An antibody directed at this site on the probable endopeptidase p60 of Clavibacter sp. must accommodate aromatic, charged and neutral polar groups in close succession. Burying a ring is generally favorable, whereas burying a polar group costs hydration that a new partner must repay. Every structure and binding outcome described here is a computational prediction, and none comes from an assay.

Target sequence: MAFAKKQVLARKPYVWGDEGPNTFDCSGLVYAAYRSAGLGWPNWDRLNSSLYFSYTKHVPLSQLEPGDLLFYSYKGTVNTIHHISIYAGNGMMWEANSKDKGLLFSNIYSVKGLMPYGGRV

Starting Fv: VH: EVQLVQSGAEVKKPGDSLKISCKGSGYTFTDYWIGWVRQKPGKGLEWMGIIRPSDSKTRYSPSSLGQVSISVDKSISTAYLQWSSLKASDTAMYYCARLMLLDDYSDSNYYYDYWGQGTLVTVSS VL: QSVLTQPPSVSAAPGQKVTISCSGSNSILDLFQVSWYQQLPETAPKLLIYEDDERASGIPDRFSGSKSGTSATLGITGLQTGDEADYYCGTPDNKVTGYVFGTGTKVTVL

Modelled complex:
């Protein structure tokens, strides 16, 4: 959580394929945030959004806690997941959005296709 | 029109060094990652690794890591695959290919949309 | 490391239909969209299908892709002698930018 906030406040850019320290994509920010906190499973690897969905415990949106992962898909299926973020509480998230928008603190419904379950590491 | 043009066939001996090339044209070279794919005689396609031309960020398959070097000279829109010491088992056709990201945002879906014609490397004693 | 398995060969007479299966280890086909590549004899691979079922530009509609459960399928209807080639499925793999190709299927036109 603190790591993701720091990168957003520093206005770090979005670059596809990156996981820090200076540029991030959506899943790269998740990777770096959990690694910086010493969280995640042993040998926490740089995964993409679909793999993070597969390897996390799925929780309903009503039971989200800060630090849980949010997933966005085009068709409601795992193989159409296009975005991942970190829930910040109070309906807000930390995200590496896009080349044009960069890293943001945003409302969880501001990205299209929010899946009905989040992921708990 | 997008083209990837590779260097010509090579006949080498074990222990020789070799650097083969892949020149991209018809698009902005630094906007797309370039992958390398090996095909040993009579075998299937094997992904070797990939490079981002803008800053030379690379990733390798486990079998290629430490065995070959991928590099780029973006000033001439050219990617390279390089061996310091060839082995007979390096005999193969080598393809470069351009990585396509369908929607610019998804980190889960990509594919190779354009391929070079291949470079045959023969290593024999 | 993920594996995509295909039958080694399939064959049919001209005008017939063939299907080529692609199955993956570790549920890889549930996680990623599949692409299909054609390699004509002595040529480089060419993209046929991406996003499970989208044809690449210039690919005739007798080539089709589908995915059901843990298996993906390339279909070729109206088989022609020019379709005699090797066909590979492909997907992203465990790490971002990582990729894996299927074991390959030789299509023979009888």

Numbering is sequential along each chain; antibody residues carry the prefix VH or VL, and unprefixed residues belong to the target. Initially, both chains pack around Trp16, CDR-H2 forms salt bridges with Asp18 and Glu19, and CDR-H3 supplies numerous hydrogen bonds. Each trial modifies the parent sequence, the best design so far, and only improvements are carried forward.

## Trial 1: VH 108 and VL 52

VH Ser108→His replaces a hydrogen-bond partner of Ser50, and VL Asp52→Thr alters a residue that grazes Asn79. Against the parent sequence, the variant loses on predicted affinity. It cannot be placed reliably on the target, so no contact explains the loss.

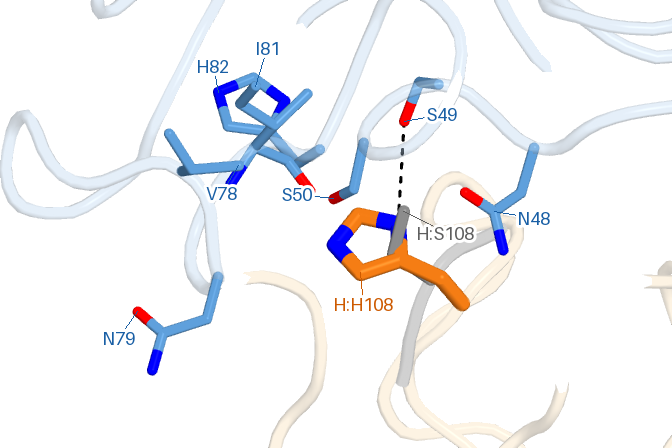
VH Ser108→His near Ser50 and Asn79, with the old side chain gray, the new one orange and target residues blue. Dashes in these pictures mark polar contacts in a single prediction; only those that persist from model to model count as bonds in the text.

## Trial 2: VL 30

VL Asp30→Gly removes a carboxylate at the fringe of Val78 and Asn79. Computed binding shows approximate parity with the parent sequence. Glycine remains equally peripheral, suggesting that the side chain contributes little here.

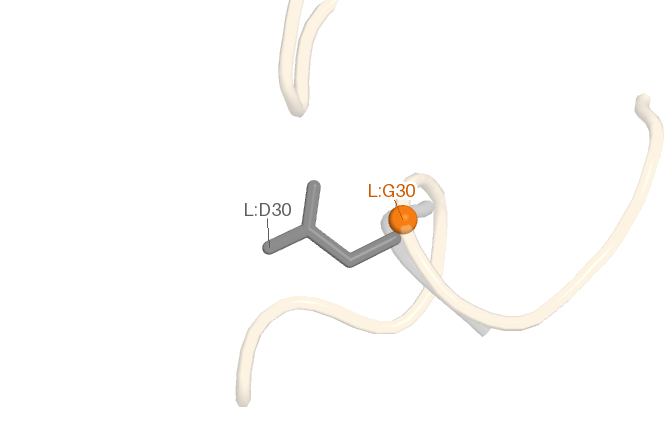
VL Asp30→Gly, with no target residue near enough to draw.

## Trial 3: VH 105 and VL 96

VH Tyr105→Asn changes a residue loosely adjoining Tyr14 and Ser98, while VL Val96→Phe enlarges one resting against Trp16, Arg46 and Asn48. Modelled association is favored over the parent sequence, and both mutations are kept. The asparagine contacts Ser98 and hydrogen-bonds through its backbone to Tyr14; the phenylalanine covers Trp16, Gly17 and Arg46. Closer fit at either position could be responsible.

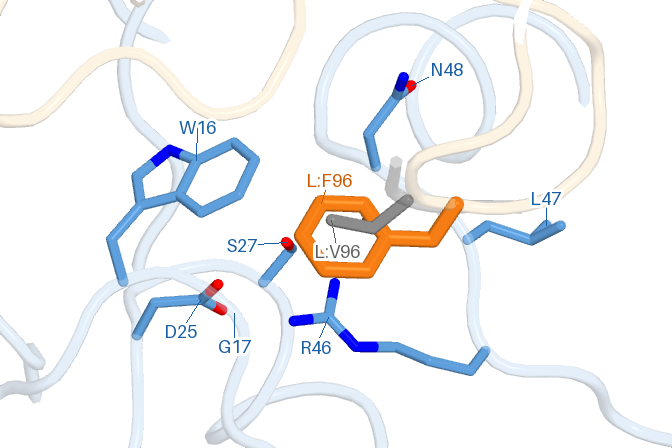
VL Val96→Phe beside Trp16, Gly17 and Arg46.

## Trial 4: VH 104 and VL 31

VH Asp104→Pro replaces a residue skirting Tyr14 and Trp16, and VL Leu31→Ala shortens one whose backbone bonds to Ser50. The predicted effect is favorable, and both are retained. The proline backbone hydrogen-bonds to Tyr14, and alanine keeps the Ser50 bond while meeting Leu51, although VH Ser108 releases Ser50. Proline may stiffen the loop usefully, but its contribution is not isolated.

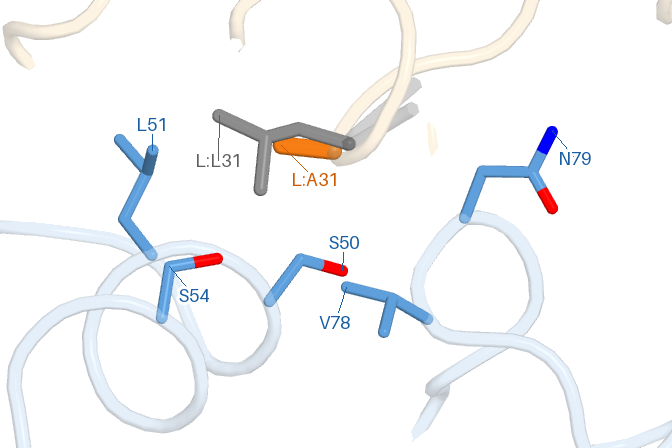
VL Leu31→Ala beside Ser50 and Leu51.

## Trial 5: VL 33 and VL 96

VL Gln33→Arg alters a neighbor of Asn79, and VL Phe96→Tyr adds a hydroxyl to the ring against Trp16, Gly17 and Arg46. The pair seems to matter little for predicted binding. Arginine bonds to the Asn79 backbone and tyrosine to Asp25, but the ring leaves Trp16 and VL Asp52 loses a bond to Asn79. These changes may cancel.

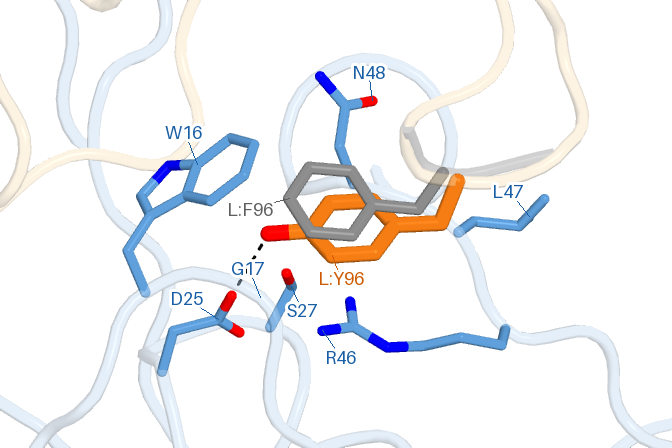
VL Phe96→Tyr near Trp16, Asp25 and Arg46.

## Trial 6: VH 107 and VL 94

VH Asp107→Leu replaces a residue hydrogen-bonded to Ser27, Asn48 and Ser49, while VL Asn94→Trp enlarges one touching Leu51. Against the parent sequence, the variant loses heavily on predicted affinity. No dependable bound structure emerges. Leucine cannot reproduce the carboxylate's hydrogen bonds, a plausible cause, although the bulk of tryptophan may also interfere.

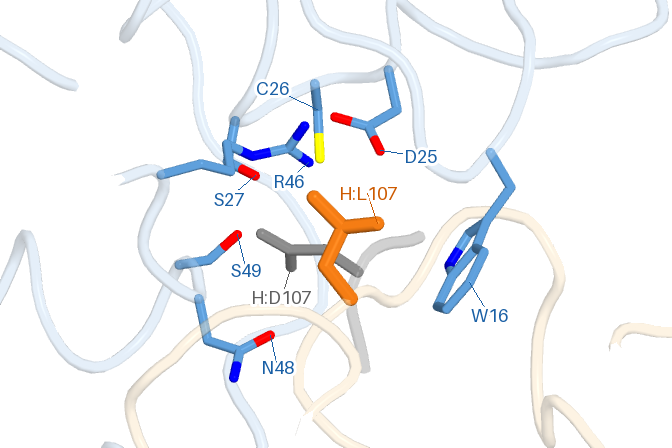
VH Asp107→Leu among Ser27, Asn48 and Ser49.

## Trial 7: VH 106 and VH 108

VH Ser106→Asn changes a residue bonded to Tyr14, Trp16 and the His82 backbone; VH Ser108→Gly trims one now only brushing His82. Computed binding shows a loss relative to the parent sequence. Asparagine keeps the Trp16 bond but lacks those to Tyr14 and His82, and glycine makes only marginal contact. Either the missing bonds or added loop flexibility could account for this.

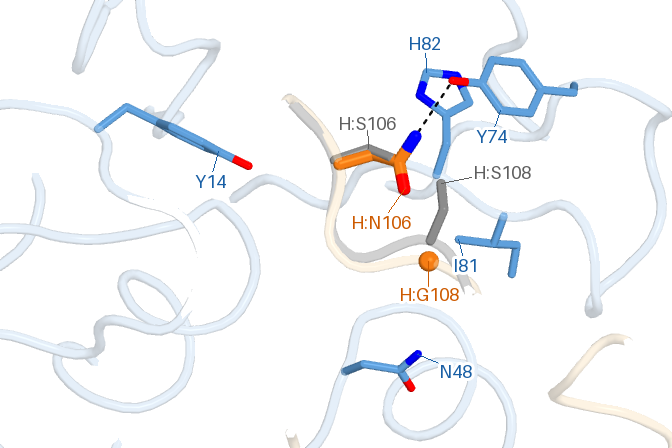
VH Ser106→Asn and VH Ser108→Gly near Tyr14, Ile81 and His82.

## Trial 8: VH 108

VH Ser108→Asn alone lengthens the side chain lying loosely by His82. Modelled association is favored over the parent sequence, and the mutation is adopted. Asparagine hydrogen-bonds to Ser50 and the Ile81 backbone, probably because its amide spans a gap that serine cannot. The gain survives the loss of the bond between VH Pro104 and Tyr14.

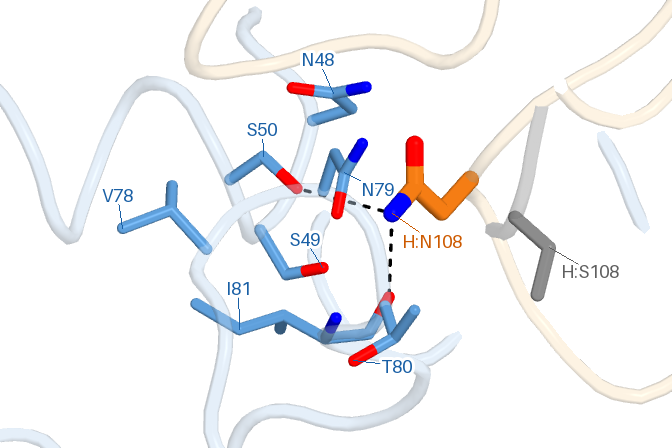
VH Ser108→Asn with Ser50 and Ile81.

## Trial 9: VH 57 and VH 108

VH Lys57→Val removes a charge paired with Asp18 and Glu19, and VH Asn108→Ile removes the amide linking Ser50 and Ile81. The predicted effect is unfavorable. Valine finds no lasting contact, while isoleucine lies against Tyr74, Thr80 and His82. This packing apparently fails to repay the polar interactions lost across both positions.

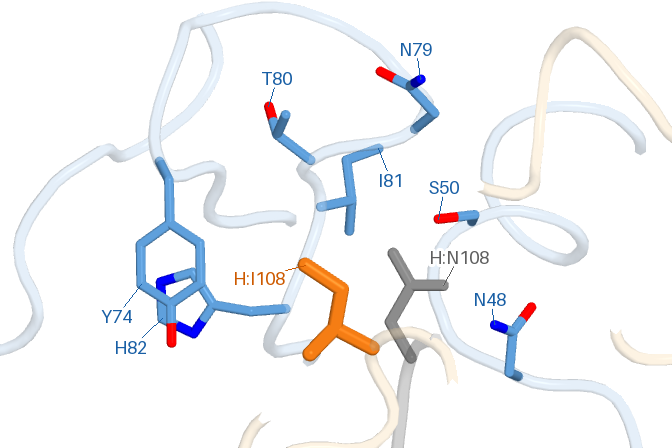
VH Asn108→Ile near Tyr74, Thr80 and His82.

## Trial 10: VH 105 and VL 30

VH Asn105→Tyr reverts a residue bonded to Tyr14 and the Lys99 backbone, and VL Asp30→Gly changes one now sharing a backbone hydrogen bond with Asn79. The pair seems to hurt predicted binding. Tyrosine retains the Tyr14 and Ser98 contacts but not the Lys99 bond, glycine loosens from Asn79, and VH Ser106 loses its His82 bond. The earlier neutrality of this glycine points toward tyrosine as the cause, though the background has since changed.

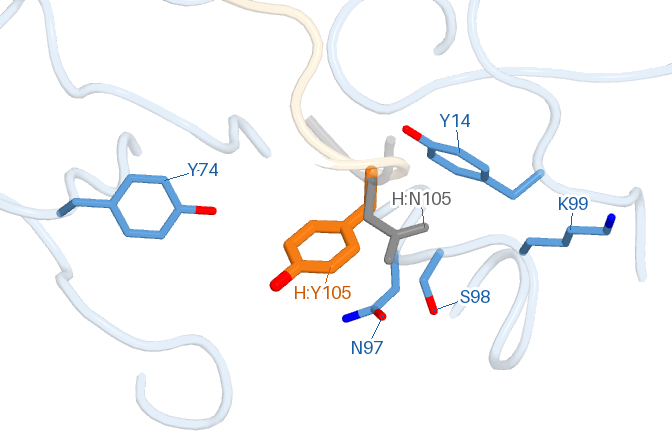
VH Asn105→Tyr beside Tyr14, Ser98 and Lys99.

## Trial 11: VH 108 and VL 33

VH Asn108→Leu replaces the partner of Ser50 and Ile81, while VL Gln33→Val shortens a side chain resting on Asn79. The variant falls far behind the parent sequence in predicted affinity. Leucine settles against Tyr74, Thr80 and His82 without the amide's bonds, and valine scarcely reaches Asn79. Together with trial 9, this suggests that hydrocarbon suits VH 108 poorly, although neither trial isolates the position.

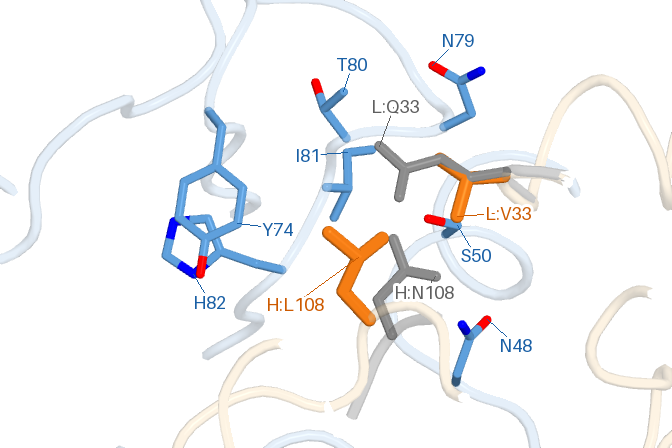
VH Asn108→Leu and VL Gln33→Val near Tyr74, Asn79 and His82.

## Trial 12: VH 104 and VH 105

VH Pro104→Ile changes a residue only lightly touching Tyr14 and Trp16; VH Asn105→Lys changes the partner of Tyr14, Ser98 and Lys99. Computed binding shows a large loss relative to the parent sequence. Isoleucine stays marginal, and lysine forfeits only the Lys99 bond, so contacts hardly explain the magnitude. Lost rigidity or repulsion from Lys99 may contribute.

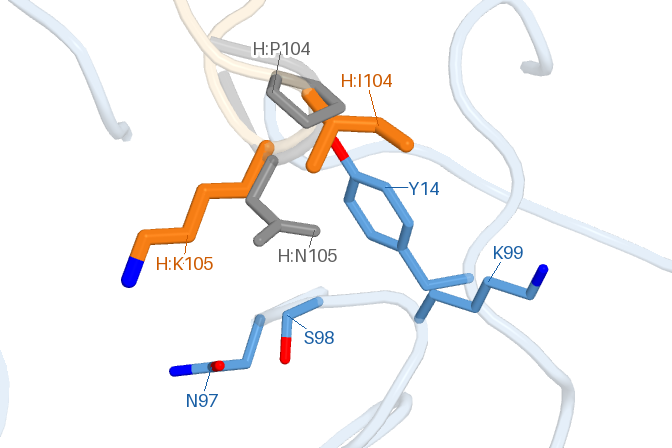
VH Pro104→Ile and VH Asn105→Lys near Tyr14, Ser98 and Lys99.

## Trial 13: VH 52

VH Arg52→Lys exchanges the cation that pairs with Asp18 and bonds to the Trp16 backbone. Modelled association is roughly on par with the parent sequence. Lysine preserves the salt bridge without the backbone bond, implying that charge is the more important feature.

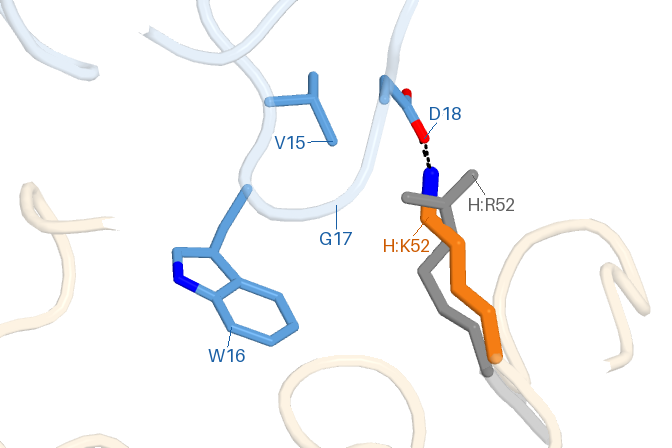
VH Arg52→Lys beside Trp16 and Asp18.

## Trial 14: VH 102 and VL 30

VH Leu102→Ile alters a residue without persistent target contact, and VL Asp30→Gly again changes the backbone partner of Asn79. The predicted effect is favorable, and both are kept. Isoleucine remains uninvolved and glycine preserves the Asn79 bond, while new hydrogen bonds join VH Asn108 to the Ser50 backbone and VH Tyr110 to Asn48. The mutated residues' own contacts offer no explanation; an indirect adjustment of the loops is plausible.

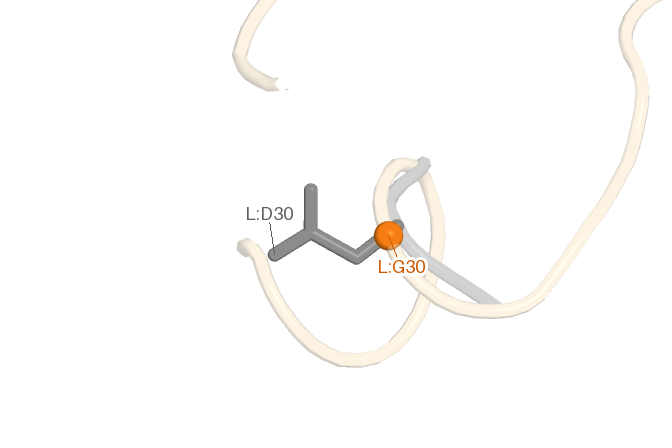
VL Asp30→Gly, with no target residue within drawing distance.

## Trial 15: VL 96

VL Phe96→Pro removes the aromatic ring covering Trp16, Gly17 and Arg46. The mutation seems to hurt predicted binding. Proline touches Arg46 and Leu47, and CDR-H3 loses hydrogen bonds to Asn48 and the Ser50 backbone. Since tyrosine appears tolerated even without touching Trp16, the likely cause is reduced aromatic bulk or a constrained backbone.

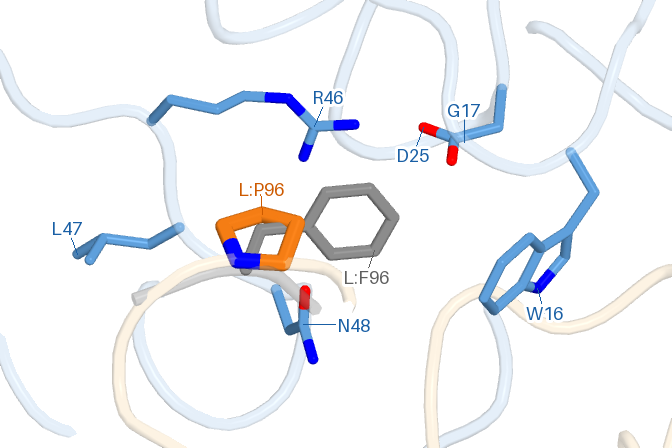
VL Phe96→Pro near Trp16, Arg46 and Leu47.

## The resulting interface

The best design is that of trial 14, carrying VH Leu102→Ile, VH Asp104→Pro, VH Tyr105→Asn, VH Ser108→Asn, VL Asp30→Gly, VL Leu31→Ala and VL Val96→Phe. It is predicted to bind far better than the starting Fv, with moderate confidence in the modelled interface.

Final Fv: VH: EVQLVQSGAEVKKPGDSLKISCKGSGYTFTDYWIGWVRQKPGKGLEWMGIIRPSDSKTRYSPSSLGQVSISVDKSISTAYLQWSSLKASDTAMYYCARLMLIDPNSDNNYYYDYWGQGTLVTVSS VL: QSVLTQPPSVSAAPGQKVTISCSGSNSILGAFQVSWYQQLPETAPKLLIYEDDERASGIPDRFSGSKSGTSATLGITGLQTGDEADYYCGTPDNKFTGYVFGTGTKVTVL

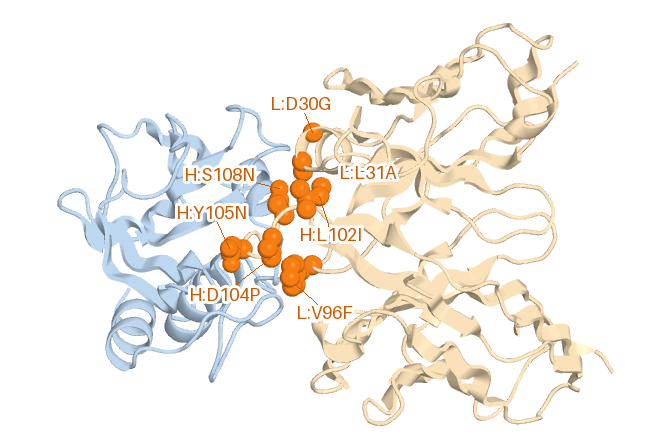
The final complex, with the target pale blue, the antibody pale orange and side chains differing from the start as orange spheres.

The predictions favor a hydrophobic enclosure for Trp16, built from VH Trp33, VH Leu99, VH Leu101, VH Tyr110 and VL Thr97, none of which is varied here, alongside an aromatic residue at VL 96. Cations at VH 52, VH 57 and VH 59 complement Asp18 and Glu19, with either arginine or lysine serving at VH 52.

Along CDR-H3, they favor proline at VH 104 followed by compact polar residues: VH Asn105, VH Ser106, VH Asp107 and VH Asn108, of which only the last is supported by a single mutation. Small residues suffice at VL 30 and VL 31, where the backbone makes the bonds. The predictions argue against proline at VL 96 and, on the evidence of paired mutations, against large side chains at VH 105 and hydrocarbon in place of the charged or polar groups at VH 57, VH 107 and VH 108.